Client: The target is the mercuric resistance operon regulatory protein from Shimia: MKAKILDIAEVAEKTGLPPSTLRYYEKRGLIRPAGKNGLRRQYDPEVLERLAFITMAQNAQFSLKDVSSMMPTVKSIALDRAAFSAKARHVDQQIAELQALSKVLHHIAHCPHDDHFECPKFRKLLDNTRRGTGAKAQA

The starting design is an 85-residue minibinder: NARFDDKLEMLAAAIDDPESTIDDLIAAMQMAINSINTGSRLWRQLAAFLQEQFEDFKRGGPSRESAREFLDAARRRKREAERAQ

Backbone model:
Amino acid sequence: MKAKILDIAEVAEKTGLPPSTLRYYEKRGLIRPAGKNGLRRQYDPEVLERLAFITMAQNAQFSLKDVSSMMPTVKSIALDRAAFSAKARHVDQQIAELQALSKVLHHIAHCPHDDHFECPKFRKLLDNTRRGTGAKAQA
Amino acid sequence: NARFDDKLEMLAAAIDDPESTIDDLIAAMQMAINSINTGSRLWRQLAAFLQEQFEDFKRGGPSRESAREFLDAARRRKREAERAQ
């Protein structure tokens, strides 16, 4: 089974990353082209998984400095599992908050009260919003 | 905001890279705007400001020079938002 070499345009298309981002990652040592003999950079398909890791870690709020420390060579990844566990817990908290809000919104949409301000659950949402907003003076 | 800092450095590199197309600059600008953590009012205001500047950039004949102006404005506003926190 022979790996198909990809040029920079194909990698950009498959990943949704601009070619300038791919060149920047190369400059930072996060990826490396498979071939350097032509005018166009060529990559092993394994670069796609490596780029997916970078993208996922950035979405999880890791800086590129953090990502670089977990990619000690262009062919290796050394996960910081404690850091990922902490990020996962942060994301879990955000999910729980959105799920709670979703439940309240569904209730309000199906509430039989003619005036939603009489609905106890709706009034609780308003009170919780006021408390959360007041606790964050900048919001 | 470490993500936003990274995306601004990526935009700077794209502007300086002679192989970058205008479409590359547009993508890098969009990525920078999308990376702003909007948890506070100051950062939401920054995101809204940059979105408007981005639309002006696309509408007004995009160039490396106007992309540099966008980057400079973004960096200036980022410093202001950081000082106010």
């Amino acid at each position: 089974m022979k790996a198909k070499i990809l040029d920079i345009a194909e990698v950009a298309e498959k990943t949704g990353l601009p070619p300038s981002t791919l060149r920047y990652y190369e400059k930072r040592g996060l990826i490396r082209p498979a071939g350097k003999n032509g005018l166009r950079r060529q990559y092993d398909p394994e670069v796609l998984e490596r780029l997916a890791f970078i993208t996922m870690a950035q979405n999880a709020q890791f800086s590129l400095k953090d990502v670089s420390s977990m990619m000690p060579t262009v062919k290796s990844i050394a996960l910081d599992r404690a850091a990922f566990s902490a990020k996962a817990r942060h994301v879990d908290q955000q999910i729980a908050e959105l799920q709670a809000l979703s439940k309240v919104l569904h209730h309000i949409a199906h509430c039989p009260h003619d005036d939603h301000f009489e609905c106890p659950k709706f009034r609780k949402l308003l009170d919780n919003t006021r408390r959360g907003t007041g606790a964050k003076a900048q919001a | 905001n470490a993500r936003f800092d990274d995306k601004l450095e990526m935009l700077a590199a794209a502007i300086d890279d002679p192989e970058s197309t205008i479409d590359d600059l547009i993508a890098a600008m969009q990525m920078a705007i999308n990376s702003i953590n909007t948890g506070s009012r100051l950062w939401r205001q920054l995101a809204a400001f940059l979105q408007e500047q981005f639309e002006d950039f696309k509408r007004g004949g995009p160039s490396r020079e106007s992309a540099r102006e966008f980057l400079d404005a973004a960096r200036r506003r980022k410093r202001e938002a950081e000082r106010a926190q």

Where does it sit?

Consultant: Its first two helices and their connecting loop cover the target's Pro18, the helix bearing Ser20, Arg23 and Tyr24, and a patch from Gln58 to Leu64. Every structure and outcome here is computed, not measured. Each mutant is compared with the reference, the best design so far.

Client: Binder Ala13 rests on target Tyr24. How does alanine 13 to threonine affect recognition?

Consultant: Predicted recognition suffers badly, with no reliable bound arrangement. Threonine branches close to the backbone, which may suit this helical position poorly.

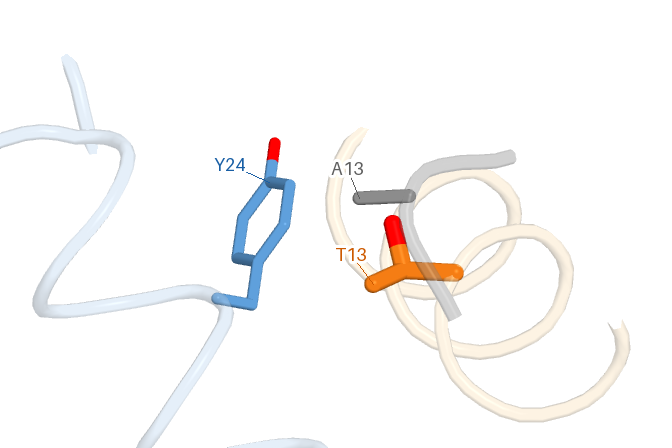
Alanine 13 to threonine beside target Tyr24, with the old side chain gray, the new orange and target residues blue. Here and below, any dashes link polar atoms that lie close in one sampled model; the text counts only contacts that most of the models share.

Client: Binder Asp6 hydrogen-bonds to target Gln58 and the Leu64 backbone and touches Ser63, while binder Ala27 meets target Pro18. Is aspartate 6 to glutamate, with alanine 27 to leucine, likely to be harmful?

Consultant: Yes, very harmful in the prediction, which cannot place the binder confidently. Either longer side chain could crowd a close fit.

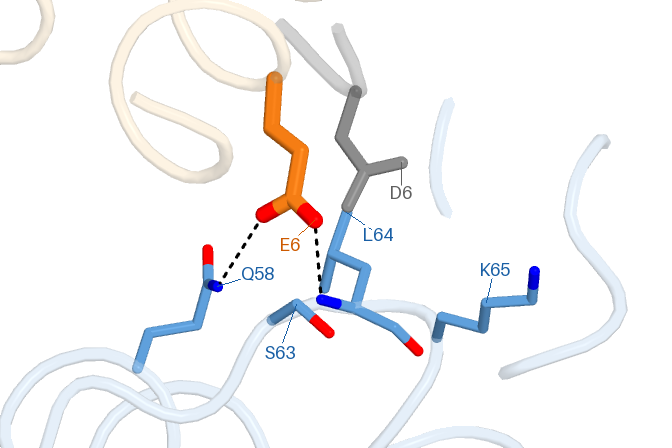
Aspartate 6 to glutamate, with target Gln58, Ser63 and Leu64.

Client: Back to Ala13, against target Tyr24. What happens with alanine 13 to phenylalanine?

Consultant: Predicted binding improves, making this the reference. The ring lies against target Arg23, Tyr24 and Lys27, probably exploiting an aromatic neighbour and the greasy stems of the basic residues. Binder Asp6 slips off target Ser63.

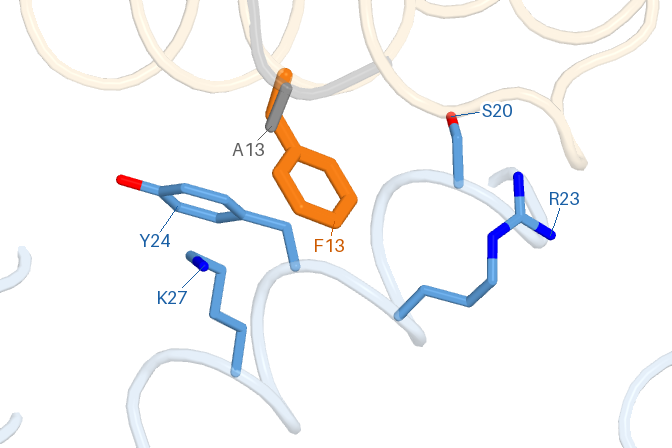
Alanine 13 to phenylalanine, with target Arg23, Tyr24 and Lys27.

Client: Phe13 now covers that patch, and binder Ala28 has no steady partner. Does phenylalanine 13 to serine, with alanine 28 to serine, tend to improve or spoil binding?

Consultant: Neither, by prediction, so the reference stays. Ser13 reaches only target Tyr24, and Ser28 grazes target Ser20. Either the ring is dispensable or the second swap compensates.

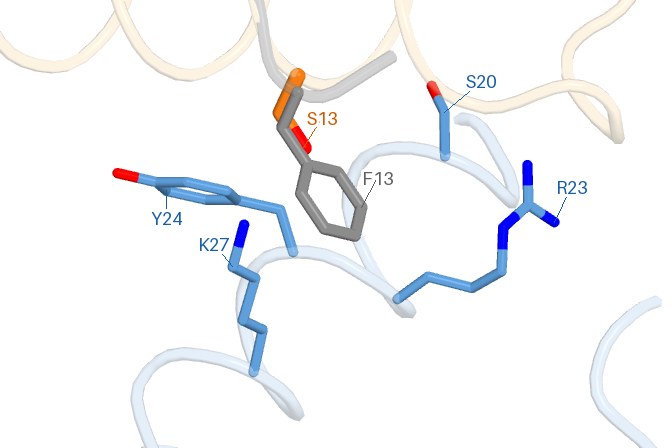
Phenylalanine 13 to serine, with target Arg23, Tyr24 and Lys27.

Client: The binder's loop Ser20 hydrogen-bonds to target Arg23, and its third-helix Arg44 makes no lasting contact. Characterise serine 20 to alanine with arginine 44 to tyrosine.

Consultant: Impaired binding is predicted. Ala20 only brushes target Ser20 and Arg23, while Tyr44 meets target Ala137. The missing hydroxyl is a plausible cause, though the swaps aren't separated.

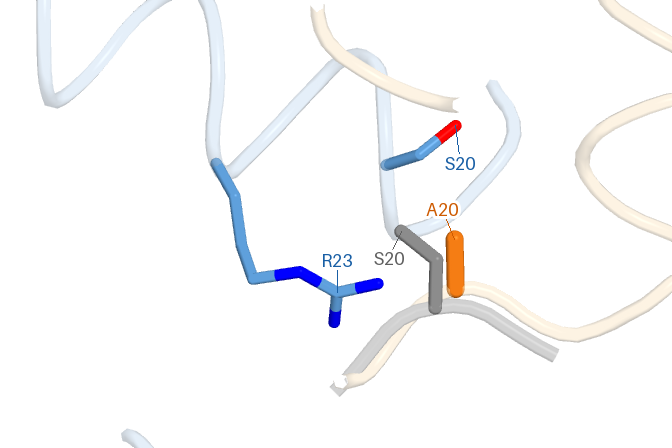
Serine 20 to alanine, with target Ser20 and Arg23.

Client: What happens to affinity when phenylalanine 13 to methionine replaces the ring against target Arg23, Tyr24 and Lys27?

Consultant: Predicted affinity falls sharply, and no dependable complex emerges. Hydrophobicity alone seems insufficient, but the contacts don't explain why methionine fares so much worse than alanine or serine.

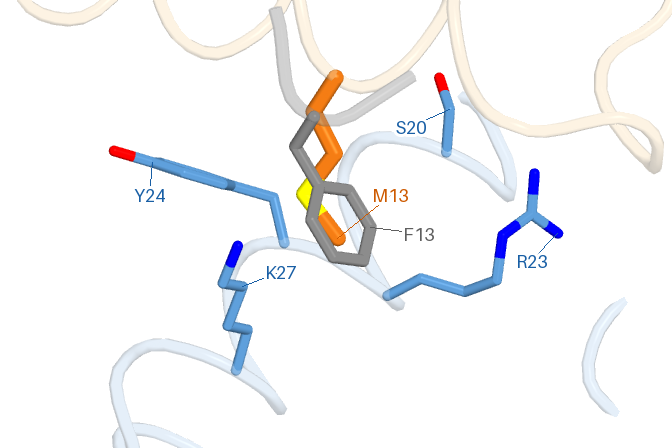
Phenylalanine 13 to methionine, with target Arg23, Tyr24 and Lys27.

Client: Binder Glu19 touches target Arg23 and pairs with Arg41. Binder Asp24 touches target Ser20 and pairs with Arg23. How does glutamate 19 to tryptophan, with aspartate 24 to histidine, affect recognition?

Consultant: Modelled recognition suffers. Trp19 leans on target Arg23 and His24 on Pro18, but the salt bridges vanish. Binder Ser20 loses its hydrogen bond, and binder Ala27 and Met31 leave Pro18. Replacing acids with rings probably unsettles the fit to this basic surface.

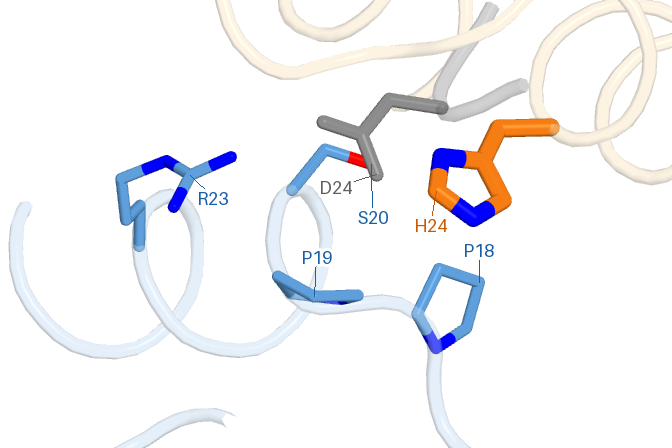
Aspartate 24 to histidine, with target Pro18, Ser20 and Arg23.

Client: Binder Met10, in the first helix, nestles against target Tyr24, Tyr25 and Leu64. Is methionine 10 to alanine likely to be harmful?

Consultant: No, it is predicted to be beneficial and becomes the reference. Ala10 keeps only Tyr24, but binder Arg3 gains a hydrogen bond to target Asn59, and binder Asp6 regains target Ser63. The smaller side chain may let the helix settle better.

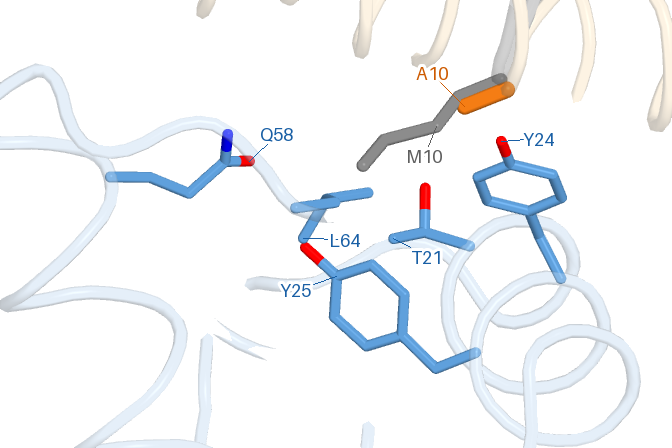
Methionine 10 to alanine, with target Tyr24, Tyr25 and Leu64.

Client: Phe13 still lies on target Arg23, Tyr24 and Lys27. What if we go with phenylalanine 13 to aspartate?

Consultant: Predicted binding gets weaker. Asp13 keeps Tyr24 and forms a salt bridge with Lys27, as does binder Asp17, but it loses Arg23. The charge pairing perhaps fails to repay the cost of stripping water from a carboxylate.

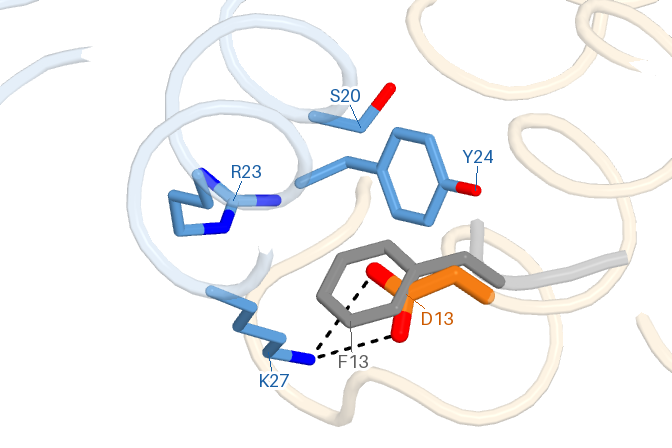
Phenylalanine 13 to aspartate, with target Arg23, Tyr24 and Lys27.

Client: Binder Ser20 offers its hydrogen bond to target Arg23. Does serine 20 to phenylalanine tend to improve or spoil binding?

Consultant: It is expected to spoil it. The ring contacts target Pro19, Ser20 and Arg23 without that bond. Binder Glu19 switches its salt bridge from target Arg41 to Arg23, binder Lys7 bonds to target Tyr25, and binder Asp6 leaves target Ser63. Together with the alanine mutant, this suggests the hydroxyl matters.

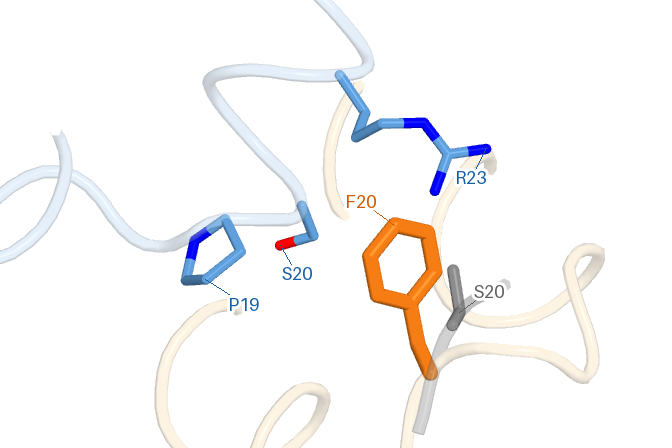
Serine 20 to phenylalanine, with target Pro19, Ser20 and Arg23.

Client: Binder Arg3 touches target Gln58 and bonds to Asn59, while binder Met31 rests on target Pro18. Characterise arginine 3 to tyrosine with methionine 31 to glutamate.

Consultant: Severely impaired binding, by prediction. Tyr3 keeps Gln58 but loses Asn59, and Glu31 stays on Pro18 and hydrogen-bonds to target Thr21. A charge against proline's nonpolar ring may be costly, though the tyrosine could equally be responsible.

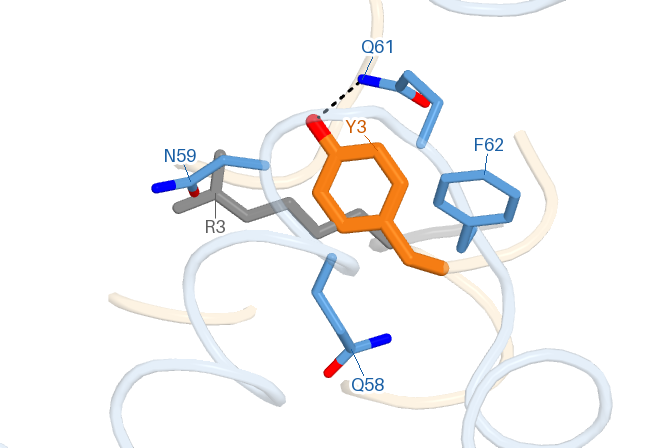
Arginine 3 to tyrosine, with target Gln58 and Asn59.

Client: Phe13 has its usual patch, and binder Glu19 meets target Arg23 and Arg41. What happens to affinity with phenylalanine 13 to tyrosine plus glutamate 19 to histidine?

Consultant: Computed affinity falls. Tyr13 keeps the same neighbours, whereas His19 hardly reaches Arg23 and loses the Arg41 salt bridge. That points toward the lost acid without clearing the added hydroxyl.

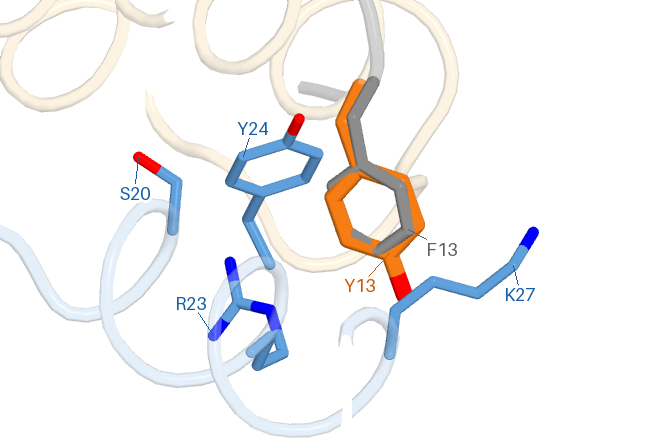
Phenylalanine 13 to tyrosine, with target Arg23, Tyr24 and Lys27.

Client: Binder Ser40 sits in a loop with no steady target contact. How does serine 40 to aspartate affect recognition?

Consultant: Predicted recognition looks essentially the same, so the reference stands. Asp40 finds no lasting partner either, which probably explains the indifference.

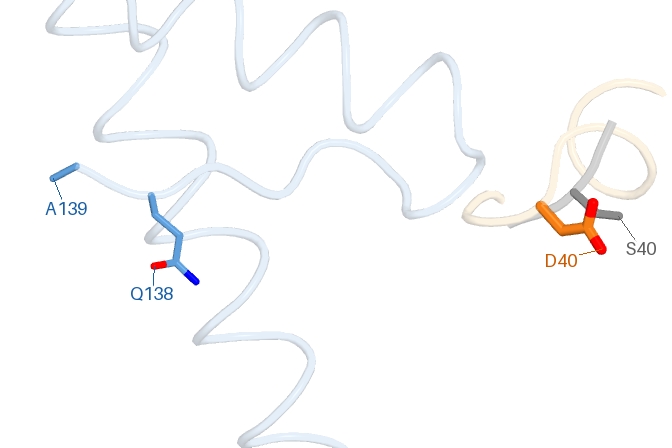
Serine 40 to aspartate, with target Gln138 and Ala139.

Client: Binder Arg3 still meets target Gln58 and Asn59, and binder Ala28 remains unpartnered. Is arginine 3 to alanine, with alanine 28 to asparagine, likely to be harmful?

Consultant: No, the pair is predicted to help and becomes the reference. Ala3 keeps Gln58, and both it and binder Ser35 form backbone hydrogen bonds with target Gln61. Asn28 hydrogen-bonds to target Ser20 and Thr21, whose hydroxyls suit an amide. These gains seem to outweigh the lost Asn59 bond, the salt bridges lost by binder Glu19 and Asp24, and binder Asp6 leaving target Ser63. Neither swap can take sole credit.

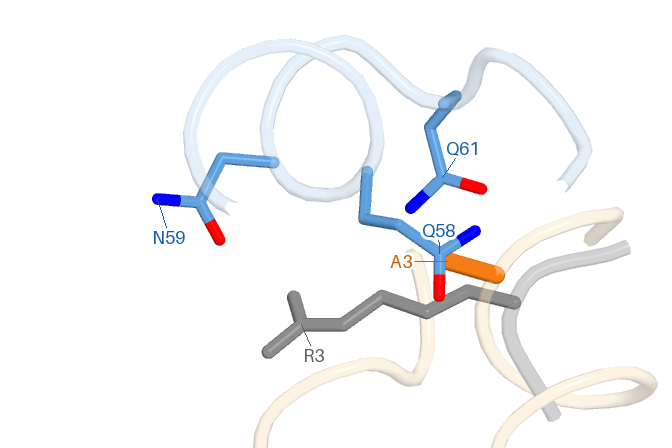
Arginine 3 to alanine, with target Gln58, Asn59 and Gln61.

Client: Ala3 now meets target Gln58 and Gln61, and binder Asp24 touches target Ser20. What happens with alanine 3 to glutamine and aspartate 24 to serine?

Consultant: Modelled binding gets weaker. Gln3 bonds to the Gln61 backbone but leaves Gln58, and Ser24 merely skims target Pro18, Pro19 and Ser20. Binder Glu19 and Ser20 let go of target Arg23, and binder Ser35 of Gln61. Both ends of the interface apparently loosen.

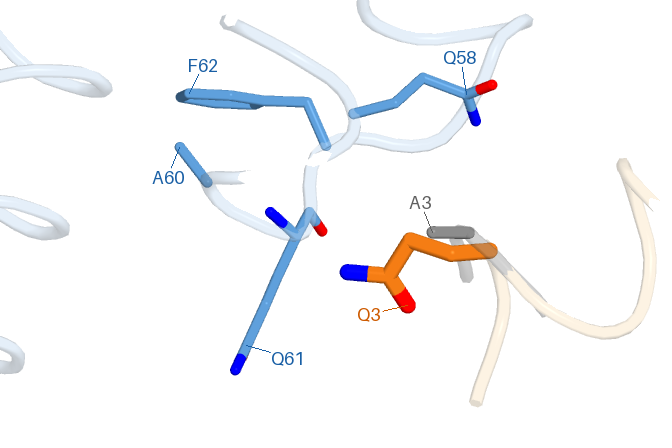
Alanine 3 to glutamine, with target Gln58 and Gln61.

Client: Binder Lys7 hydrogen-bonds to target Gln58. Does lysine 7 to asparagine tend to improve or spoil binding?

Consultant: The prediction suggests neither, and Lys7 stays. Asn7 keeps the bond, so the charge seems unnecessary. Binder Met31 gains target Leu17, while binder Asp6 loses its bond to Gln58.

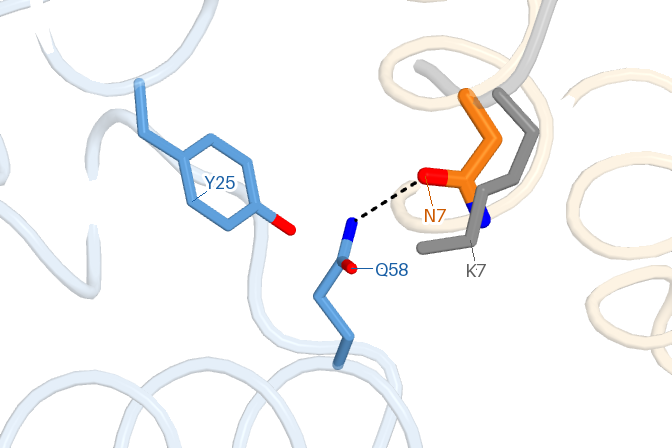
Lysine 7 to asparagine, with target Tyr25 and Gln58.

Client: Which design comes out best?

Consultant: The one carrying Ala3, Ala10, Phe13 and Asn28, with a confidently modelled interface and far better predicted binding than the start: NAAFDDKLEALAFAIDDPESTIDDLIANMQMAINSINTGSRLWRQLAAFLQEQFEDFKRGGPSRESAREFLDAARRRKREAERAQ

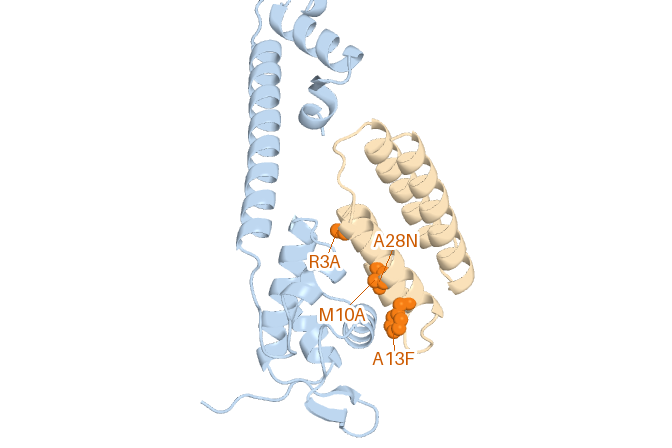
The final complex, with the target pale blue, the binder pale orange and the changed side chains as orange spheres.

Client: So what does this target want?

Consultant: Along the binder's first helix, the predictions favor alanine at 3 near target Gln58 and Gln61, aspartate at 6 for Gln58 and the Leu64 backbone, a hydrogen-bonding side chain at 7, and alanine at 10 against Tyr24. Phenylalanine suits 13, although serine holds level alongside a second swap.

Around target Arg23, they favor keeping binder Asp17, Glu19, Ser20 and Asp24, though Asp17 is never varied and the other acids change only in pairs of swaps. On the second helix, they favor Ala27 and Met31 against target Pro18, and Asn28 facing target Ser20 and Thr21.

They argue against threonine, methionine or aspartate at 13, phenylalanine at 20 and, less certainly, longer side chains at 3, 6 and 27 or a charge at 31. Close fit and well-placed hydrogen bonds appear to matter more than added bulk or salt bridges.